# Side-chain swaps in a minibinder against a bacterial SnoaL-like domain protein

The target was a SnoaL-like domain protein from bacteria.

Target sequence: MDKTDANKALVADFVRDVLRGENPDKLPEYIAGEDYIQHNVDIADGLTGLTTAFAAMAEQGVAMVYDKVFKVLGQGNFVLVLGDGEFGGKPVAFYDLFRVADGKIAEHWDIIEEIPAESEWANTNGKL

Starting binder sequence: DEFEELFRRFLRALPEVYKEGDEEERKEANRIVVEFLRLFVRSESRPGSDEEYASIVREAERLLRRLREALRRR

Backbone model:
Amino acid sequence: MDKTDANKALVADFVRDVLRGENPDKLPEYIAGEDYIQHNVDIADGLTGLTTAFAAMAEQGVAMVYDKVFKVLGQGNFVLVLGDGEFGGKPVAFYDLFRVADGKIAEHWDIIEEIPAESEWANTNGKL
Amino acid sequence: DEFEELFRRFLRALPEVYKEGDEEERKEANRIVVEFLRLFVRSESRPGSDEEYASIVREAERLLRRLREALRRR
């Protein structure tokens, strides 16, 4: 398996286990510890930043639901995941870019975009 | 598709910044990453026209050049 394929597999497993919640206790296995760099302004750096953010969402009852993965684009150390689901009860598209280093997720950027009601769509293909 | 290929080319250029770049080069690269993600969101949205898609492609080309120039700068 070449490096890009290995990085894509790592990130896909992270999404399944952690973001989709199939094995959330595996979070520390995927993340580059406290060296992990976060670009979402609502989440602090490091593994501690992620665990704090997930705990805060659970405490506040803010659901992040990752329903489907539509695309996993890999190029070297970088993996982009496109998915959809819900955030705070609203349908959203998730765009997550990860940098992988030494077999761990080292850096993350995201955009979460609300998906308008289907009646507002100019086409029948949808966002994703 | 044309935008997706530009995004891959951008991703191929990034590792040099993280391996050899100084703090300012890394900050510039991160700003460009965010701008590219915003273009990706727009490309997956319902563009108003073929002209809007062409504009997204031109913006992506500018971002890629901007990254390359930052890596070559004095």

All structures and outcomes described here came from computation, and none was measured in an experiment.

## Variant 1: N30Q+R46Y

Swapping N30Q+R46Y into the starting binder was predicted to impair binding. N30, on helix 2, had rested against the target's H39, while the loop residue R46 had no steady partner. The variant could not be placed reliably on the target, so its contacts offered no explanation. The starting design remained the current lead.

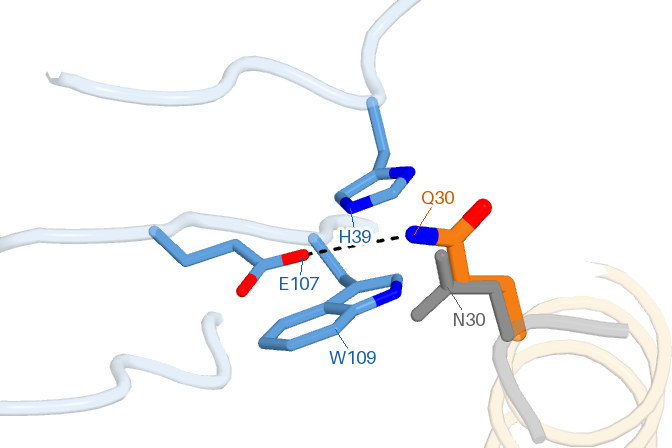
The N30Q swap, with the old side chain in gray, the new one in orange and target residues H39, E107 and W109 in blue. Only one of the repeated predictions is pictured each time, with dashes for its possible hydrogen bonds; the text goes by what most predictions agree on, which may be fewer bonds.

## Variant 2: L37I+V41I

The helix 2 pair L37I+V41I came out behind in the prediction. L37 had lain against the target's L97, W109 and I111, and V41 against its Y95 and I111. No trustworthy model of the new complex emerged. Isoleucine branches closer to the backbone than leucine and is larger than valine, so either swap may have fitted this hydrophobic surface poorly.

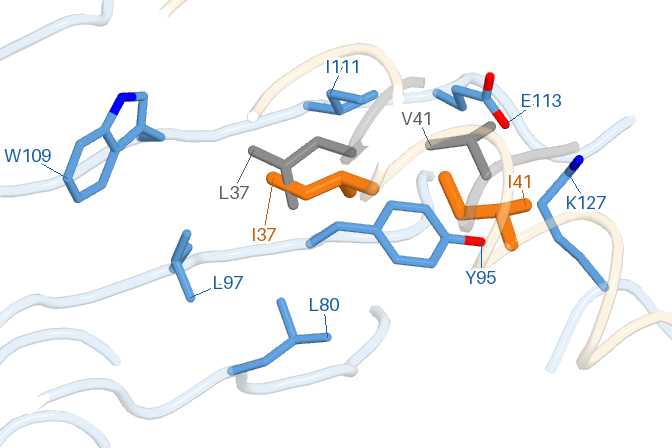
L37I+V41I among target residues including Y95, L97, W109 and I111.

## Variant 3: P15N

With P15N, in helix 1, computed binding went up sharply. Proline had only leaned on the target's F78. Asparagine kept that contact and added hydrogen bonds to the target backbone at Q75 and N77. Elsewhere, binder residues Y18 and N30 gained hydrogen bonds to the target's E107 and H39, respectively, while L37 lost touch with its W109.

An amide side chain can pair with exposed backbone where a strand turns into a loop, which probably helped. Removing proline may also have relaxed the helix. This variant became the current lead.

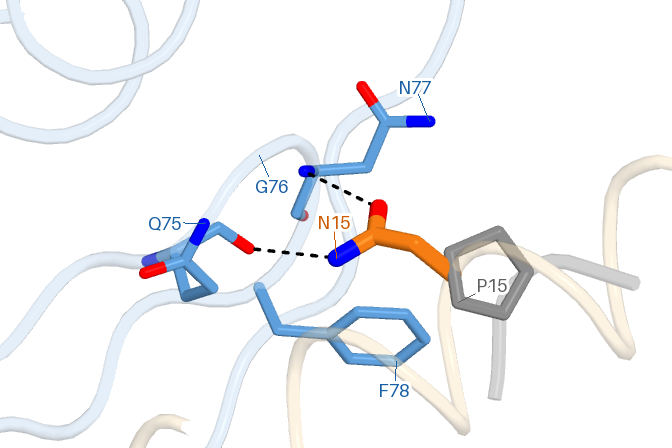
P15N beside target residues Q75, G76, N77 and F78.

## Variant 4: Y18F

Y18F, further along helix 1, left computed binding about the same. Tyrosine had touched the target's F78, R99 and E107, with a hydrogen bond to E107. Phenylalanine, lacking the hydroxyl, gave up that bond but kept all three neighbours and reached the target's W109. The binder's V41 also gained a backbone hydrogen bond to the target's K127. Gains and losses seemed to cancel, and the lead was unchanged.

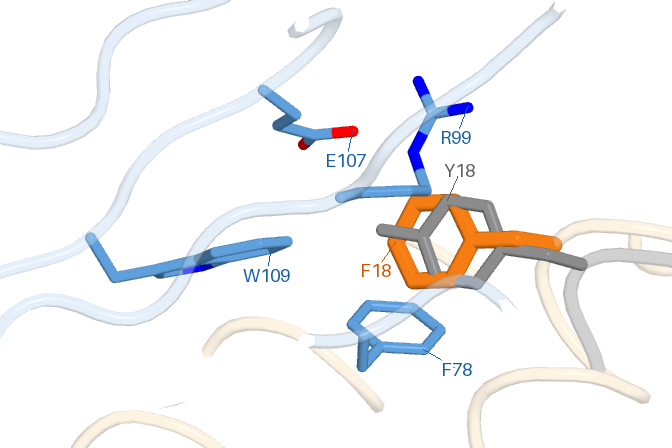
Y18F with target residues F78, R99, E107 and W109.

## Variant 5: L11Y

The helix 1 swap L11Y was predicted to impair binding severely. Leucine had nestled against the target's Q75 and F78, whereas the tyrosine variant had no dependable bound arrangement. A large, rigid ring with a polar tip may not have fitted there, though no new contacts were available to confirm this. The lead kept L11.

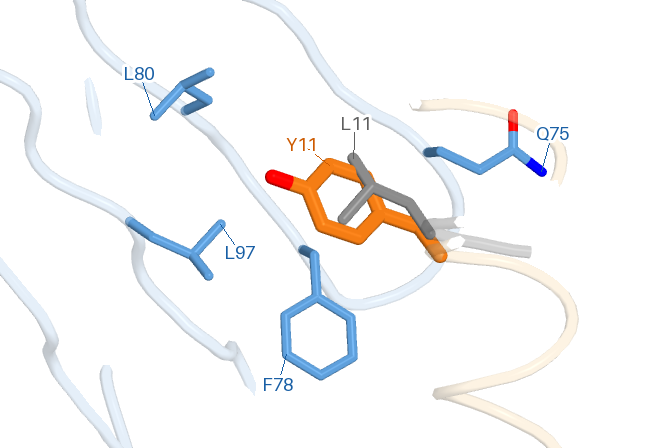
L11Y near target residues Q75, F78, L80 and L97.

## Variant 6: R12D+V34M

R12D+V34M came out ahead in the prediction. On helix 1, aspartate preserved arginine's contact with the target's Q75 and added a hydrogen bond to it. On helix 2, valine had only grazed the target's W109, while methionine settled against both W109 and I111. The binder's E4 also gained a salt bridge to the target's K71.

The longer, flexible methionine plausibly covered hydrophobic surface beyond valine's reach, but neither swap was tested alone. Both were carried into the new lead.

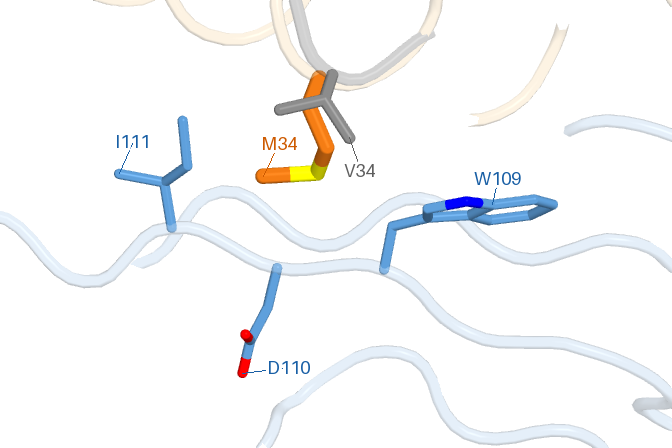
V34M alongside target residues W109, D110 and I111.

## Variant 7: D12S+L37G

Computed binding went down with D12S+L37G. Serine at binder position 12 lost the hydrogen bond to the target's Q75 and hardly reached it. L37 had sat against the target's L97 and I111, whereas glycine merely brushed Y95 and I111. The binder's V41 also parted from I111. Glycine offers no side chain to bury and tends to weaken helices, but either swap could have contributed, and neither was kept.

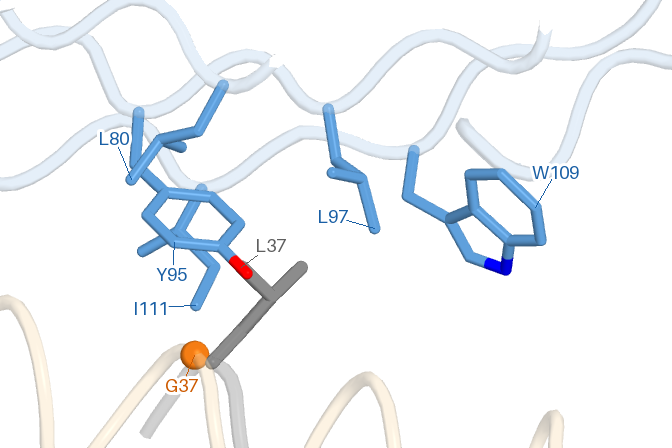
L37G facing target residues L80, Y95, L97, W109 and I111.

## Variant 8: Y18F+V33I

The combination Y18F+V33I was predicted to improve binding. F18 gave up tyrosine's contact and hydrogen bond with the target's E107 and lay against F78, R99 and W109. On helix 2, V33 had touched only the target's W109, while isoleucine also reached L97. Binder residues L11 and N15 gained contacts with the target's G74 and G76, respectively, although D12 lost its hydrogen bond to Q75.

Y18F alone had been neutral in an earlier lead, which suggested that the gain came from isoleucine's extra hydrophobic bulk or from the two swaps together. This variant became the current lead.

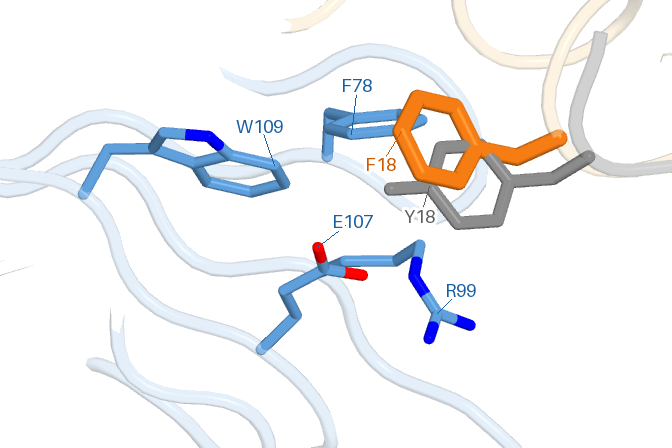
The Y18F swap of this pair, amid target residues F78, R99, E107 and W109.

## Variant 9: L11R

L11R came out behind the current lead in the prediction. Leucine had touched the target's G74, Q75 and F78. Arginine retained the latter two and formed a salt bridge with the target's D2. However, the binder's E4 lost its bridge to the target's K71, and N15 lost its hydrogen bond to the Q75 backbone. The new charge pair apparently did not repay the disturbance along helix 1, and the swap was dropped.

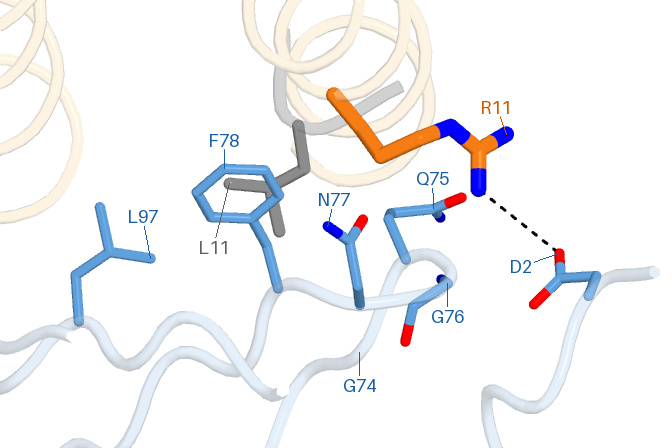
L11R with target residues including D2, G74, Q75 and F78.

## Variant 10: F7Q+N15A

With F7Q+N15A, both in helix 1, computed binding fell. F7 had rested on the target's L80, and glutamine touched L73 instead. Alanine at position 15 stayed against the target's F78 but could not make asparagine's hydrogen bonds to the Q75 and N77 backbone. The salt bridge from binder E4 to target K71 disappeared too. Losing either the aromatic ring or the amide could have explained the result, and the lead kept both.

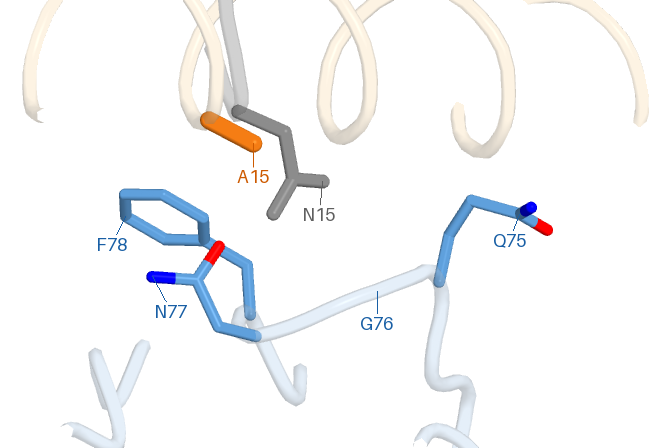
N15A next to target residues Q75, G76, N77 and F78.

## Variant 11: L11R+I33T

L11R+I33T came out far behind in the prediction. Arginine again touched the target's Q75 and F78 without reaching G74, this time with no salt bridge. Threonine at position 33 held on to the target's W109 but lost L97. The binder shifted on the target, and its N15 lost the hydrogen bond to the Q75 backbone.

This rejected pair fared worse than L11R alone, suggesting that a smaller, polar residue at position 33 added a penalty, at least alongside arginine.

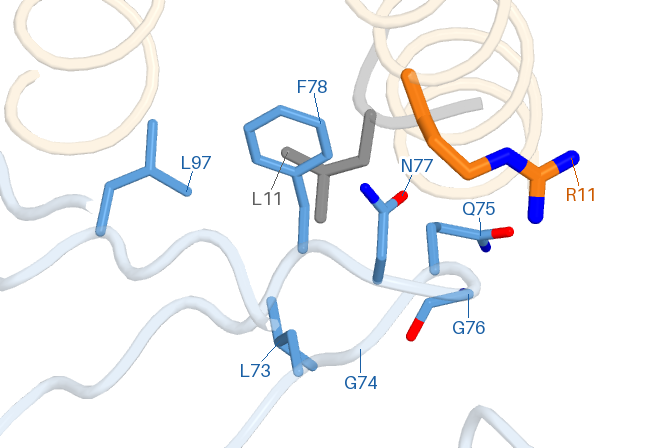
The L11R swap of this pair, with target residues including L73, G74, Q75 and F78.

## Variant 12: L14V+E44K

L14V+E44K was predicted to impair binding. On helix 1, valine still met the target's F78, as leucine had. On helix 2, E44 had formed a salt bridge with the target's K71 and touched L82. Lysine contacted L82 and L128 but put a positive charge beside K71. Repulsion was a plausible cause, although the smaller side chain at position 14 could also have mattered. Neither swap was carried forward.

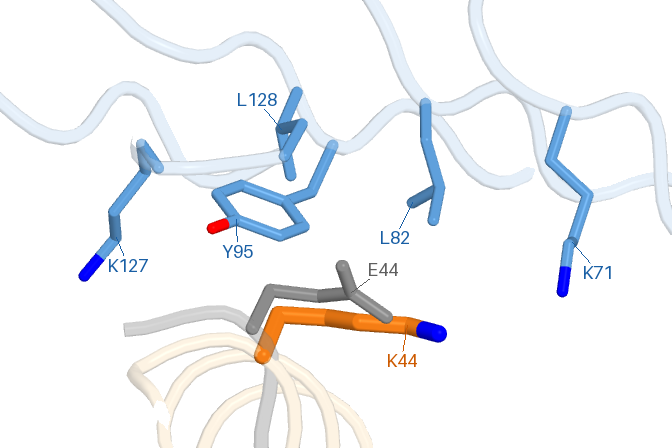
E44K near target residues K71, L82, Y95, K127 and L128.

## Variant 13: N15R+N30W

Computed binding went down steeply with N15R+N30W. Arginine at position 15 remained against the target's G76 and F78 but lacked the hydrogen bonds to the Q75 and N77 backbone. N30 had touched the target's H39 and hydrogen-bonded to W109, whereas tryptophan kept H39 and bonded to E107. The binder's I33 also lost the target's L97. One or both sites may have been poorly suited to so much bulk, and both asparagines stayed in the lead.

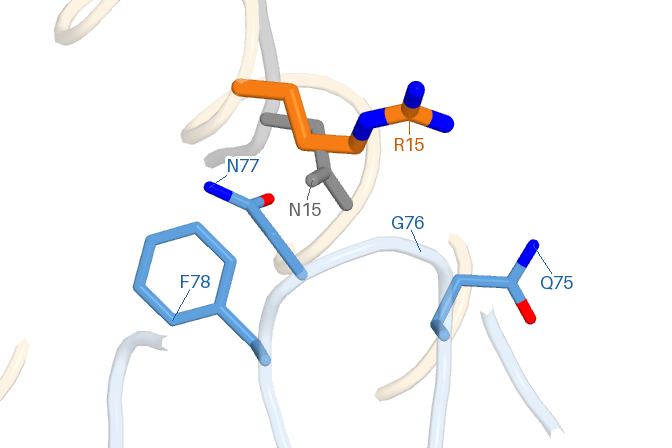
N15R beside target residues Q75, G76, N77 and F78.

## Variant 14: R38K

R38K, in helix 2, came out about level with the current lead in the prediction. Arginine had lain against the target's I111, and lysine only skimmed it. Since the swap preserved the positive charge while loosening the contact, that contact probably contributed little. The lead retained R38.

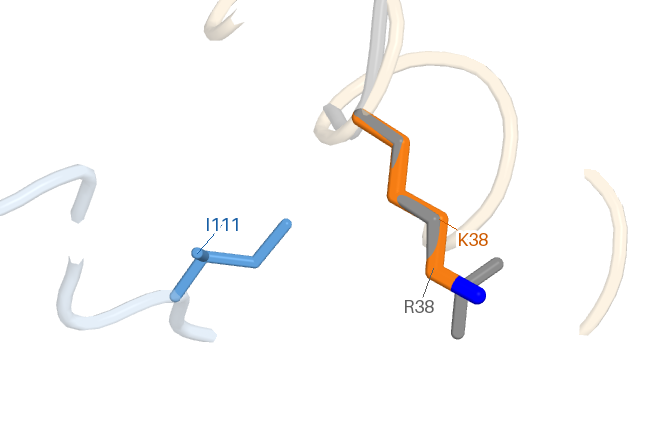
R38K and target residue I111.

## Variant 15: F7E+E44D

F7E+E44D was predicted to impair binding greatly. Glutamate at position 7 kept the contact with the target's L80, added L73 and formed a salt bridge with K71. Aspartate at position 44 lost both the K71 bridge and the L82 contact, leaving only a faint touch on the target's K127. The binder's E4 lost its own K71 bridge as well.

Aspartate may have been too short despite its matching charge, and a carboxylate beside the target's leucines may have been costly to bury. The pair was discarded.

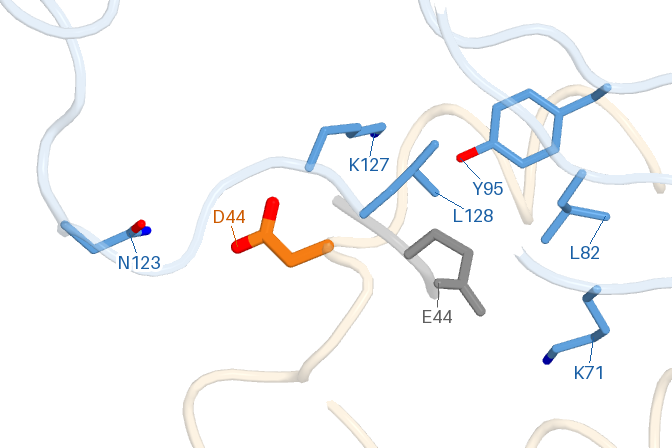
E44D with target residues including K71, L82 and K127.

## Variant 16: E4W+N30E

With E4W+N30E, computed binding dropped by a large margin. Near the start of helix 1, tryptophan kept E4's contact with the target's L73 but could not replace its salt bridge to K71. Glutamate at position 30 still touched the target's H39, but lost the hydrogen bond to W109 and brought a negative charge close to E107. Lost attraction and new repulsion were both credible causes, and the lead stayed as it was.

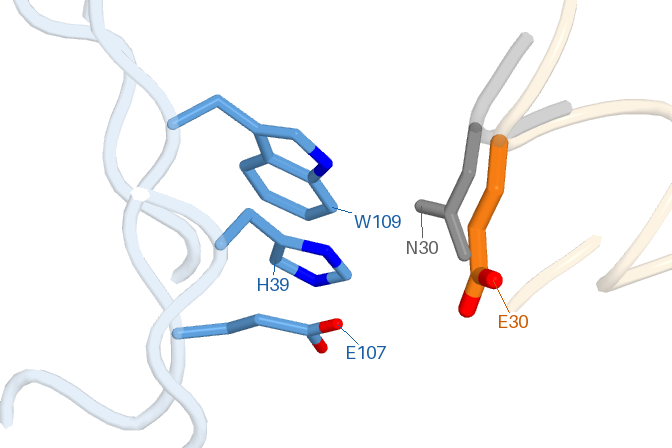
N30E among target residues H39, E107 and W109.

## Variant 17: N30S+S45D

N30S+S45D made no clear difference to predicted binding. Serine at position 30 hydrogen-bonded to the target's W109, as asparagine had, and also to H39. In the binder's loop, S45 had scarcely reached the target's E113 and K127, whereas aspartate formed a salt bridge with K127. The binder's E4 lost contact with the target's L73. The added polar bonds brought no evident net gain, perhaps because water competed for them, and the swaps were not adopted.

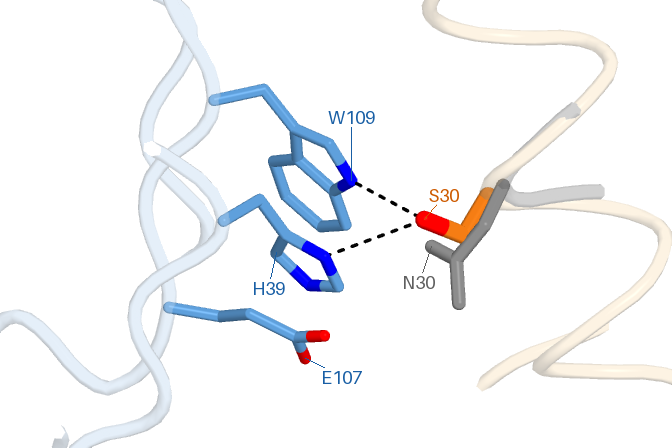
N30S among target residues H39, E107 and W109.

## The final design

The best design overall was variant 8, which carried R12D+P15N+Y18F+V33I+V34M and came out far ahead of the starting binder in the prediction.

Final binder sequence: DEFEELFRRFLDALNEVFKEGDEEERKEANRIIMEFLRLFVRSESRPGSDEEYASIVREAERLLRRLREALRRR

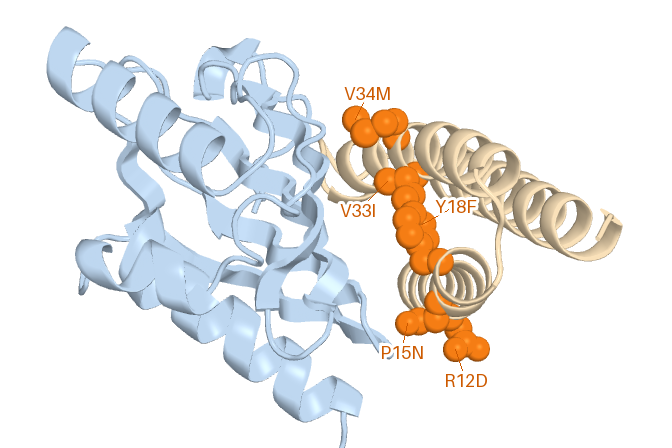
The whole final complex, with the target in pale blue, the binder in pale orange and the side chains that differ from the start as orange spheres.

## What this target wanted from a binder

The predictions favored two helices laying hydrophobic side chains across the target's strands. On helix 1, F7 met the target's L80, while L11, L14 and F18 gathered around its F78. On helix 2, I33, M34, L37, F40 and V41 covered a target surface that included Y95, L97, W109 and I111. Position 11 did best with leucine, and position 18 accepted either tyrosine or phenylalanine.

Around this core, the predictions favored well-placed polar groups. Asparagine at binder position 15, bonding to the target backbone, gave the clearest single gain. Glutamates at positions 4 and 44 paired with the target's K71, and a small, neutral hydrogen-bonding residue appeared to suit position 30.

The predictions disfavored tyrosine or arginine at position 11. Paired swaps also argued, less directly, against shrinking or making polar the binder's hydrophobic residues, replacing N15, shortening E44, and placing like charges beside the target's K71 or E107.